A nanobody against a DUF1127 protein from Starkeya novella

A surface that puts a polar loop beside greasy patches of helix poses two chemical problems at once. Its charged groups and exposed backbone need new partners when water is displaced, while its hydrocarbon needs a close-fitting cover. A DUF1127 domain-containing protein from Starkeya novella presented such a site to a nanobody. All structures and binding outcomes described here were computed, and none was measured.

The target sequence was: MHTPTTIPPLTPRPAPAAERATERRRVDRENATRLARTYDERLQVMAKDVEHILARQDSVTPDDLATLGWTSAEIVEMSPEALNIVRARATRHAH

The starting nanobody was: DVQLQASGGGSVQAGGSLRLSCVASQNVSTFWSVGWYRQVPGSQRERVALILHDVILYAGSVEGRFTISRDNAKNSIYLQMNNLKPEDSAVYYCRAGNSDSYWGQGTQVTVSS

Predicted structure:
């Protein structure tokens, strides 16, 4: 029920609930930022996913990326460039 | 069912060269991932070189000395190994796959000082 009168100013100190709400908003904002990435940031994430897969198994395939949640369209579109990022990082570390 | 046959190993002196071959029973262009791996008894298998789609990756220890290639006309994957060192001594295996992976039987490379 919405009342037509204004809610009093925040004179009371509702410390635990207000602190939990503030923390939730901070965590929610951080999660949204992590999920709402630019194309370049998504390429870096895919490149890191490839590197992580290669650290634990012999090779990487489109199915491995699909298991991590990448769509078929993303894999087709992005994987060539993501793999070139992985190659460039490997070459830089070899020097 | 895919069959891979690795060959070309042997004994060479340090500084020498070898070329490994891996012949597949079907066209190697159908594999998204092909590569060469090596293993010394008692150690984990090491990834040496991969072709992932069209991108080539090398282990840091072999970069500049080894070259992986694919010849679709001959259904073959190659590893040209130059400036060989004793620490390159191992059994070398080829691998190819998409969702499933297939392995060659291995070919021994021995590099003496």
């Amino acid at each position: 029920m919405h009342t037509p009168t204004t809610i009093p100013p925040l004179t009371p100190r509702p410390a635990p609930a207000a602190e939990r709400a503030t923390e939730r908003r901070r965590v929610d904002r951080e999660n949204a930022t992590r999920l709402a990435r630019t194309y370049d940031e998504r390429l870096q994430v895919m490149a890191k996913d490839v590197e992580h897969i290669l650290a634990r198994q012999d090779s990487v395939t489109p199915d491995d990326l699909a298991t991590l949640g990448w769509t078929s369209a993303e894999i087709v579109e992005m994987s060539p460039e993501a793999l070139n990022i992985v190659r460039a990082r490997a070459t830089r570390h070899a020097h | 069912d895919v069959q891979l046959q690795a060959s070309g190993g042997g004994s060479v002196q340090a500084g020498g060269s070898l070329r490994l071959s891996c012949v597949a029973s079907q066209n190697v262009s159908t594999f998204w991932s092909v590569g060469w791996y090596r293993q010394v008894p008692g150690s984990q298998r090491e990834r040496v070189a991969l072709i992932l789609h069209d991108v080539i990756l090398y282990a840091g220890s072999v970069e500049g000395r080894f070259t992986i290639s694919r010849d679709n006309a001959k259904n073959s994957i190659y590893l040209q190994m130059n400036n060989l060192k004793p620490e390159d001594s191992a059994v070398y295996y080829c691998r190819a796959g998409n969702s499933d992976s297939y392995w060659g039987q291995g070919t021994q490379v021995t590099v003496s000082s």

Residues are numbered sequentially along each chain, without an antibody numbering scheme. Every edit was to the nanobody, and each candidate was built on and compared with the incumbent, the best design up to that point.

In the starting model, the nanobody's framework residues Tyr37, Arg45, Arg47 and Trp103 gathered around target Asp58, joined by Arg95 from CDR3, the third binding loop. Trp32 in CDR1 lay against target Val60, Thr61, Pro62 and Leu83. From CDR2, Leu52 covered target Val60 and Leu83, while Val55 and Leu57 rested on the helix bearing target Leu83, Val86 and Arg87.

The first candidate changed leucine 50 to asparagine and arginine 95 to tyrosine, and predicted affinity fell sharply. Leu50, in CDR2, had only grazed target Leu54, Asp58 and Ser59, while Arg95 had lain against Asp58. No reliable bound arrangement emerged. Removing a positive charge beside an aspartate may have hurt, but the two edits could not be separated.

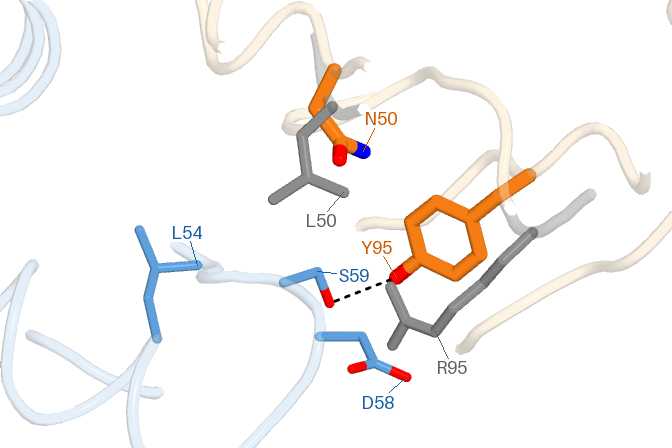
Leucine 50 to asparagine and arginine 95 to tyrosine near target Leu54, Asp58 and Ser59, with old side chains gray, new ones orange and target residues blue. Dashes in these pictures mark polar contacts in a single prediction; the text follows the consensus of the predictions, so the two can differ.

With arginine 95 to asparagine alone, the nanobody was predicted to bind worse. The short, neutral asparagine kept no consistent contact with the target, suggesting that arginine's reach or charge had been useful beside target Asp58.

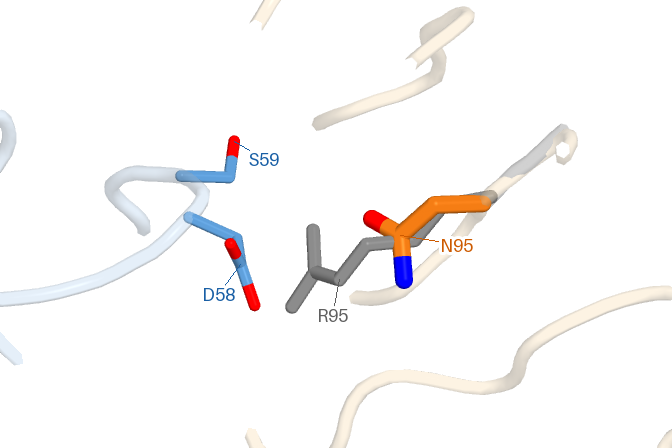
Arginine 95 to asparagine, with target Asp58 and Ser59.

Valine 55 to leucine, together with leucine 57 to asparagine, had a strongly negative predicted effect. Val55 had pressed against target Leu83 and Arg87, and Leu57 against Val86 and Arg87. The candidate could not be placed with confidence. Either a longer side chain at 55 or a polar one at 57 might have spoiled this hydrocarbon contact.

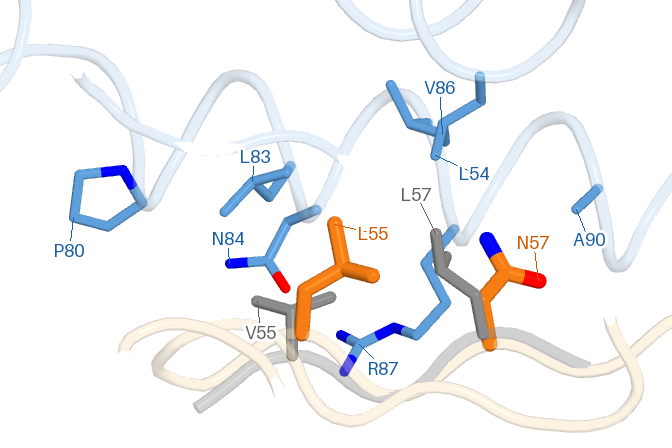
Valine 55 to leucine and leucine 57 to asparagine, laid onto the incumbent's pose near target Leu83, Val86 and Arg87.

The next candidate combined leucine 50 to tryptophan with leucine 52 to proline and was predicted to bind much worse. The model settled on no dependable complex. Proline could have distorted CDR2 and uncovered target Val60 and Leu83, or tryptophan could have crowded the target loop that Leu50 had just brushed.

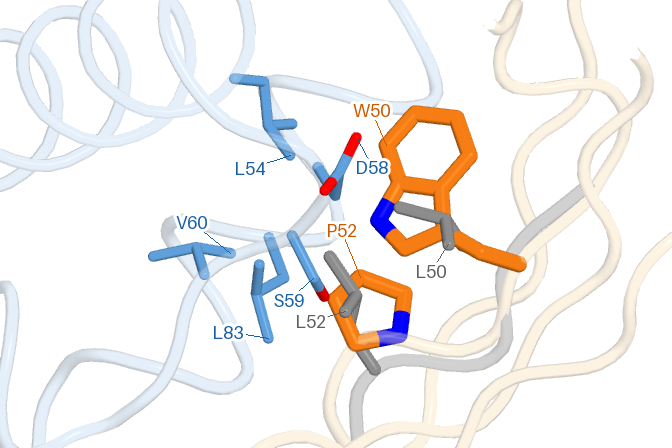
Leucine 50 to tryptophan and leucine 52 to proline, superposed on the incumbent's pose by target Leu54, Asp58, Val60 and Leu83.

After valine 55 to phenylalanine and asparagine 98 to glutamate, predicted affinity dropped steeply. Val55 had fitted against the target helix, and Asn98 in CDR3 had lightly touched target Thr61. Added bulk at the helix and added negative charge near an acidic stretch were both plausible causes, with no trustworthy structure to distinguish them.

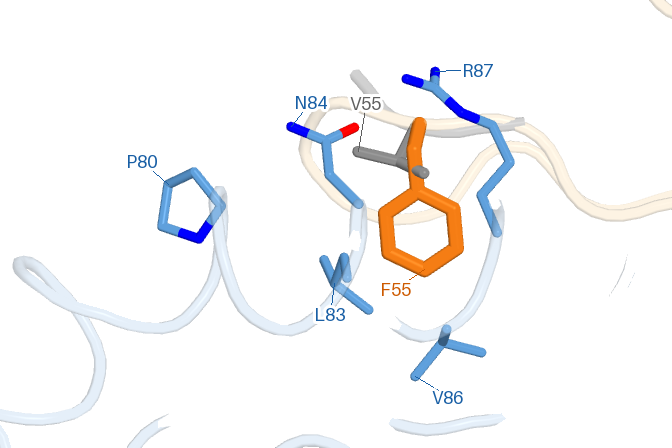
Valine 55 to phenylalanine, placed on the incumbent's pose near target Pro80, Leu83 and Arg87.

Pairing leucine 50 to aspartate with serine 99 to isoleucine gave a large negative predicted effect. The first edit put an acid near target Asp58, and the second removed the CDR3 hydroxyl that had hydrogen-bonded to target Asp63. Either could explain why the binding geometry became uncertain.

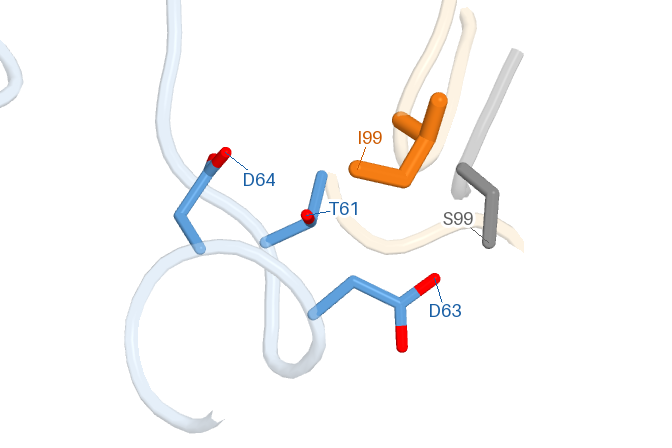
Serine 99 to isoleucine, overlaid on the incumbent's pose beside target Thr61, Asp63 and Asp64.

A candidate carrying serine 33 to alanine and leucine 50 to tryptophan was predicted to bind far worse. Ser33, in CDR1, had formed a hydrogen bond with target Ser59, which alanine's side chain could not make, and tryptophan added a large ring beside the same loop. No convincing complex formed, and neither edit could be singled out.

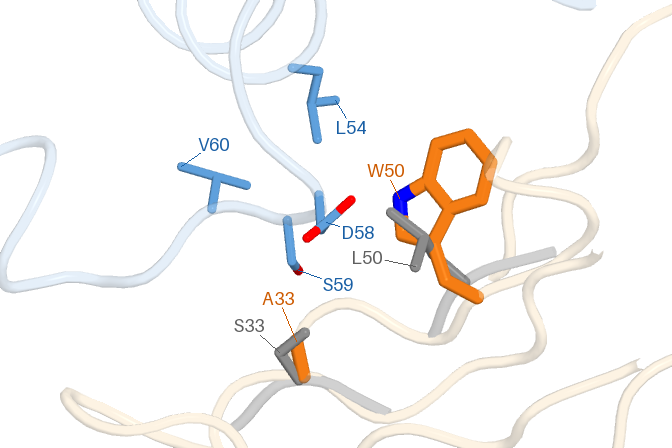
Serine 33 to alanine and leucine 50 to tryptophan, laid onto the incumbent's pose near target Leu54, Asp58, Ser59 and Val60.

Serine 99 to isoleucine was then tried by itself, and predicted affinity fell a long way. This edit alone was enough to leave the nanobody without a reliable placement. The likely reason was that a branched hydrocarbon offered target Asp63 nothing in return for the lost hydrogen bond.

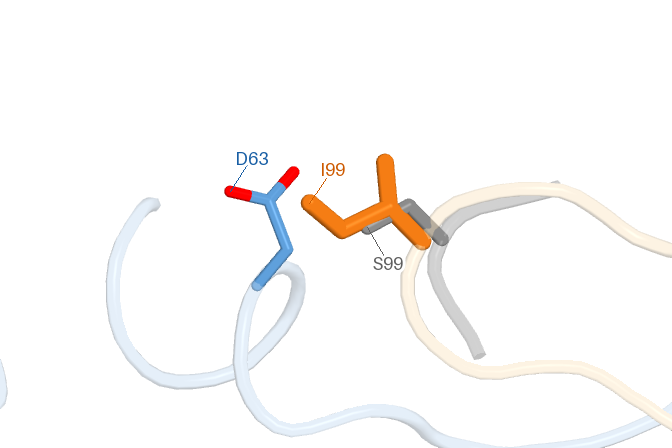
Serine 99 to isoleucine, with target Asp63.

For serine 33 to alanine with leucine 57 to isoleucine, the predicted effect was positive. Ala33 gave up the bond to target Ser59 and only skimmed the loop. Ile57 stayed against target Arg87 but no longer leaned on Val86. Elsewhere, the nanobody's Arg47 traded its bond to the target Gln57 backbone for packing and a salt bridge with Asp58. Arg95 took over that backbone, and Trp103 left Asp58. The gain may have come from this rearrangement, though neither edit could be credited alone. Both were carried forward in the new incumbent.

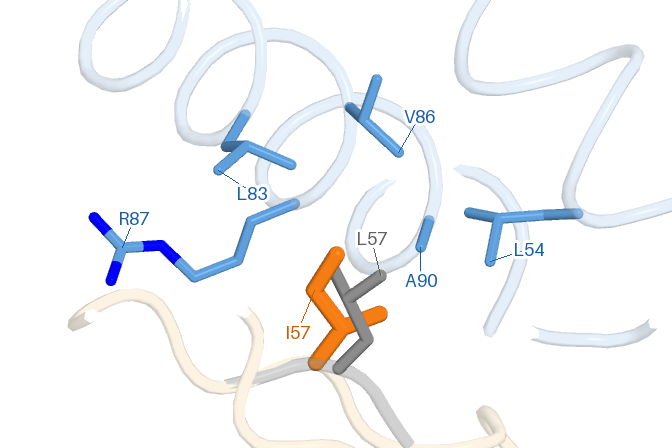
Leucine 57 to isoleucine, with target Leu83, Val86 and Arg87.

Changing tryptophan 32 to arginine and isoleucine 57 to valine lowered predicted affinity greatly. A flexible cation replaced the ring covering target Val60, Thr61, Pro62 and Leu83, and the side chain against target Arg87 lost a carbon. Both edits could have weakened packing, and no secure binding mode remained.

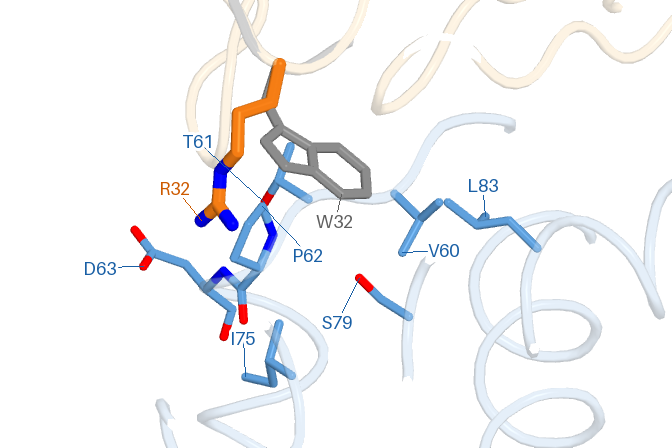
Tryptophan 32 to arginine, superposed on the incumbent's pose by target Val60, Thr61, Pro62 and Leu83.

Valine 55 to phenylalanine plus arginine 95 to histidine was also predicted to bind much worse, with no well-defined complex. Phenylalanine may have crowded target Leu83 and Arg87, or the shorter histidine may have missed the target Gln57 backbone that Arg95 now held.

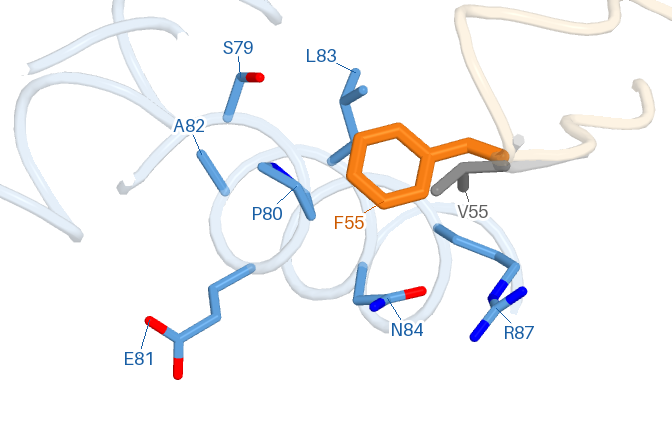
Valine 55 to phenylalanine, overlaid on the incumbent's pose near target Pro80, Leu83, Asn84 and Arg87.

The predicted effect of arginine 95 to lysine was negative. Instead of bonding to the target Gln57 backbone, Lys95 lay against target Asp58 and formed a salt bridge with it. The nanobody's Arg47 lost its own bridge and returned to Gln57, while Trp103 regained Asp58. Positive charge alone was apparently insufficient, and arginine's broad, hydrogen-bonding tip may have suited this network better.

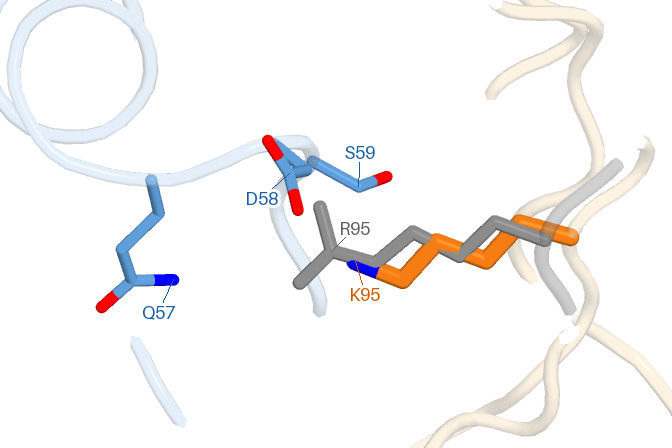
Arginine 95 to lysine, with target Gln57, Asp58 and Ser59.

With glycine 97 to aspartate, predicted affinity fell heavily. Gly97, in CDR3, had barely met target Thr61, yet the candidate had no credible docked position. There may have been no room for a side chain, or the new charge may have been repelled by the target's nearby aspartates.

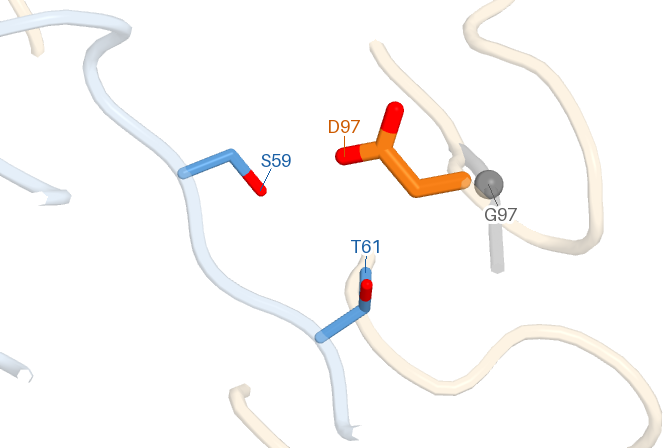
Glycine 97 to aspartate, placed on the incumbent's pose beside target Ser59 and Thr61.

Tryptophan 32 to phenylalanine produced a design predicted to bind far worse. Although the position stayed aromatic, the complex could no longer be modelled confidently. Tryptophan's larger double ring was probably needed to span target Val60, Thr61, Pro62 and Leu83.

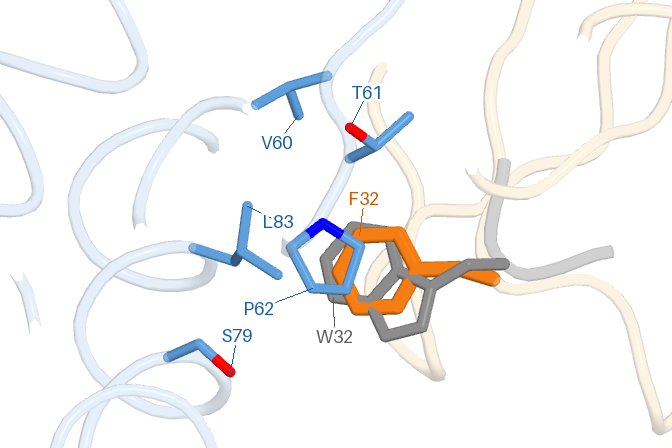
Tryptophan 32 to phenylalanine, with target Val60, Thr61, Pro62 and Leu83.

On changing asparagine 98 to glycine, predicted affinity rose. In the incumbent, the Asn98 backbone had bonded to target Thr61, whereas Gly98 only brushed target Gln57, Ser59, Thr61 and Asp64. However, the neighboring Gly97 gained a backbone hydrogen bond to target Ser59, and Ser99 switched from target Asp63 to Asp64. A bond between the nanobody's Glu63 and target Thr91 was lost. Glycine's flexibility perhaps let CDR3 settle more comfortably, and this candidate became the incumbent.

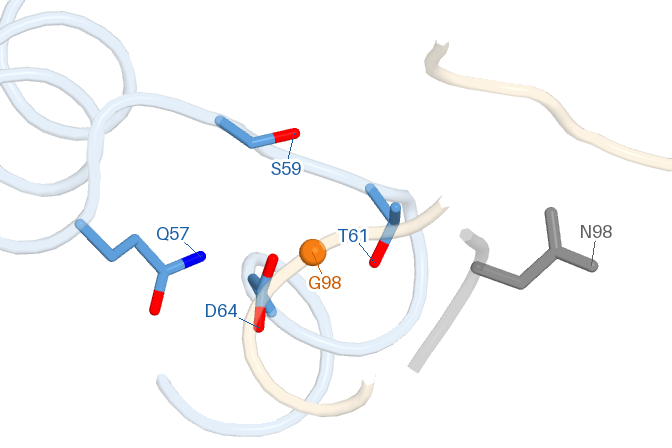
Asparagine 98 to glycine, with the earlier nanobody laid onto the new pose near target Gln57, Ser59, Thr61 and Asp64.

Isoleucine 57 to tryptophan had a severely negative predicted effect. Ile57 had rested against target Arg87, and although tryptophan can stack on arginine, no reliable complex appeared. The ring may simply have been too large.

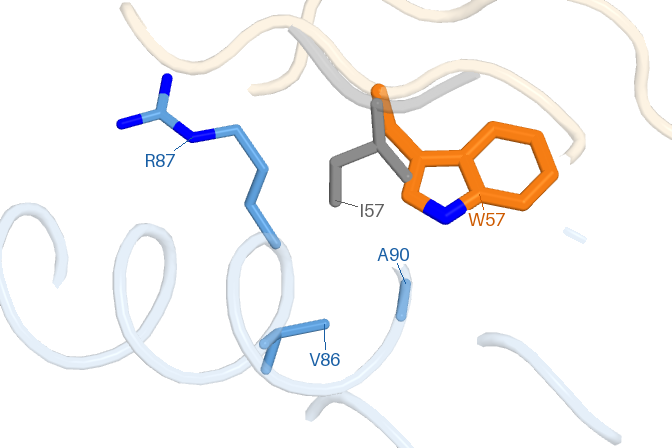
Isoleucine 57 to tryptophan, laid onto the incumbent's pose near target Val86, Arg87 and Ala90.

Leucine 50 to arginine sent predicted affinity sharply down. Leu50 had only lightly touched target Leu54 and Asp58, so its contacts did not explain why the binding geometry was lost. It may have filled a confined space beside the nanobody's existing arginines, where another long cation fitted poorly.

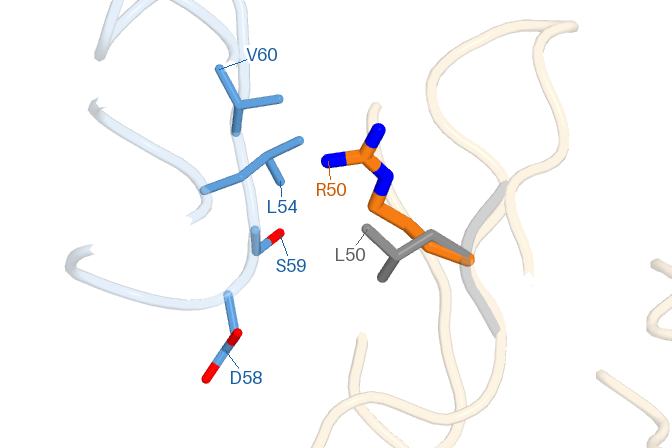
Leucine 50 to arginine, superposed on the incumbent's pose by target Leu54, Asp58, Ser59 and Val60.

The best design overall carried serine 33 to alanine, leucine 57 to isoleucine and asparagine 98 to glycine. It was predicted to bind far better than the starting nanobody, and its interface was modelled with confidence.

Its sequence was: DVQLQASGGGSVQAGGSLRLSCVASQNVSTFWAVGWYRQVPGSQRERVALILHDVIIYAGSVEGRFTISRDNAKNSIYLQMNNLKPEDSAVYYCRAGGSDSYWGQGTQVTVSS

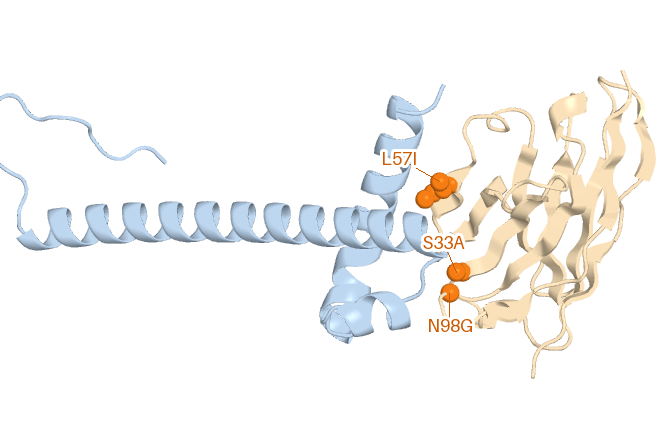
The whole final complex, with the target pale blue, the nanobody pale orange and side chains that differ from the start as orange spheres.

The predictions favored a binder that met each part of the site on its own terms. At the target's polar loop, this meant Tyr37 bonding to the Asp58 backbone, Arg47 pairing with the Asp58 side chain and holding the Leu54 backbone, and Arg95 reaching the Gln57 backbone. Along CDR3, it meant glycines at 97 and 98 and a small hydrogen-bonding side chain, Ser99, facing the target's aspartates. Over the greasy surface, it meant the full ring of Trp32 on target Val60, Pro62 and Leu83, with the modest aliphatic side chains of Leu52, Val55 and Ile57 extending the cover to target Arg87.

The predictions argued against a smaller ring at nanobody position 32, replacing Arg95 even with lysine, an acid at 97, a bulky hydrocarbon at 99, tryptophan at 57 and arginine at 50. They also favored keeping Leu50, Leu52 and Val55 in general, although most of that evidence came from paired edits.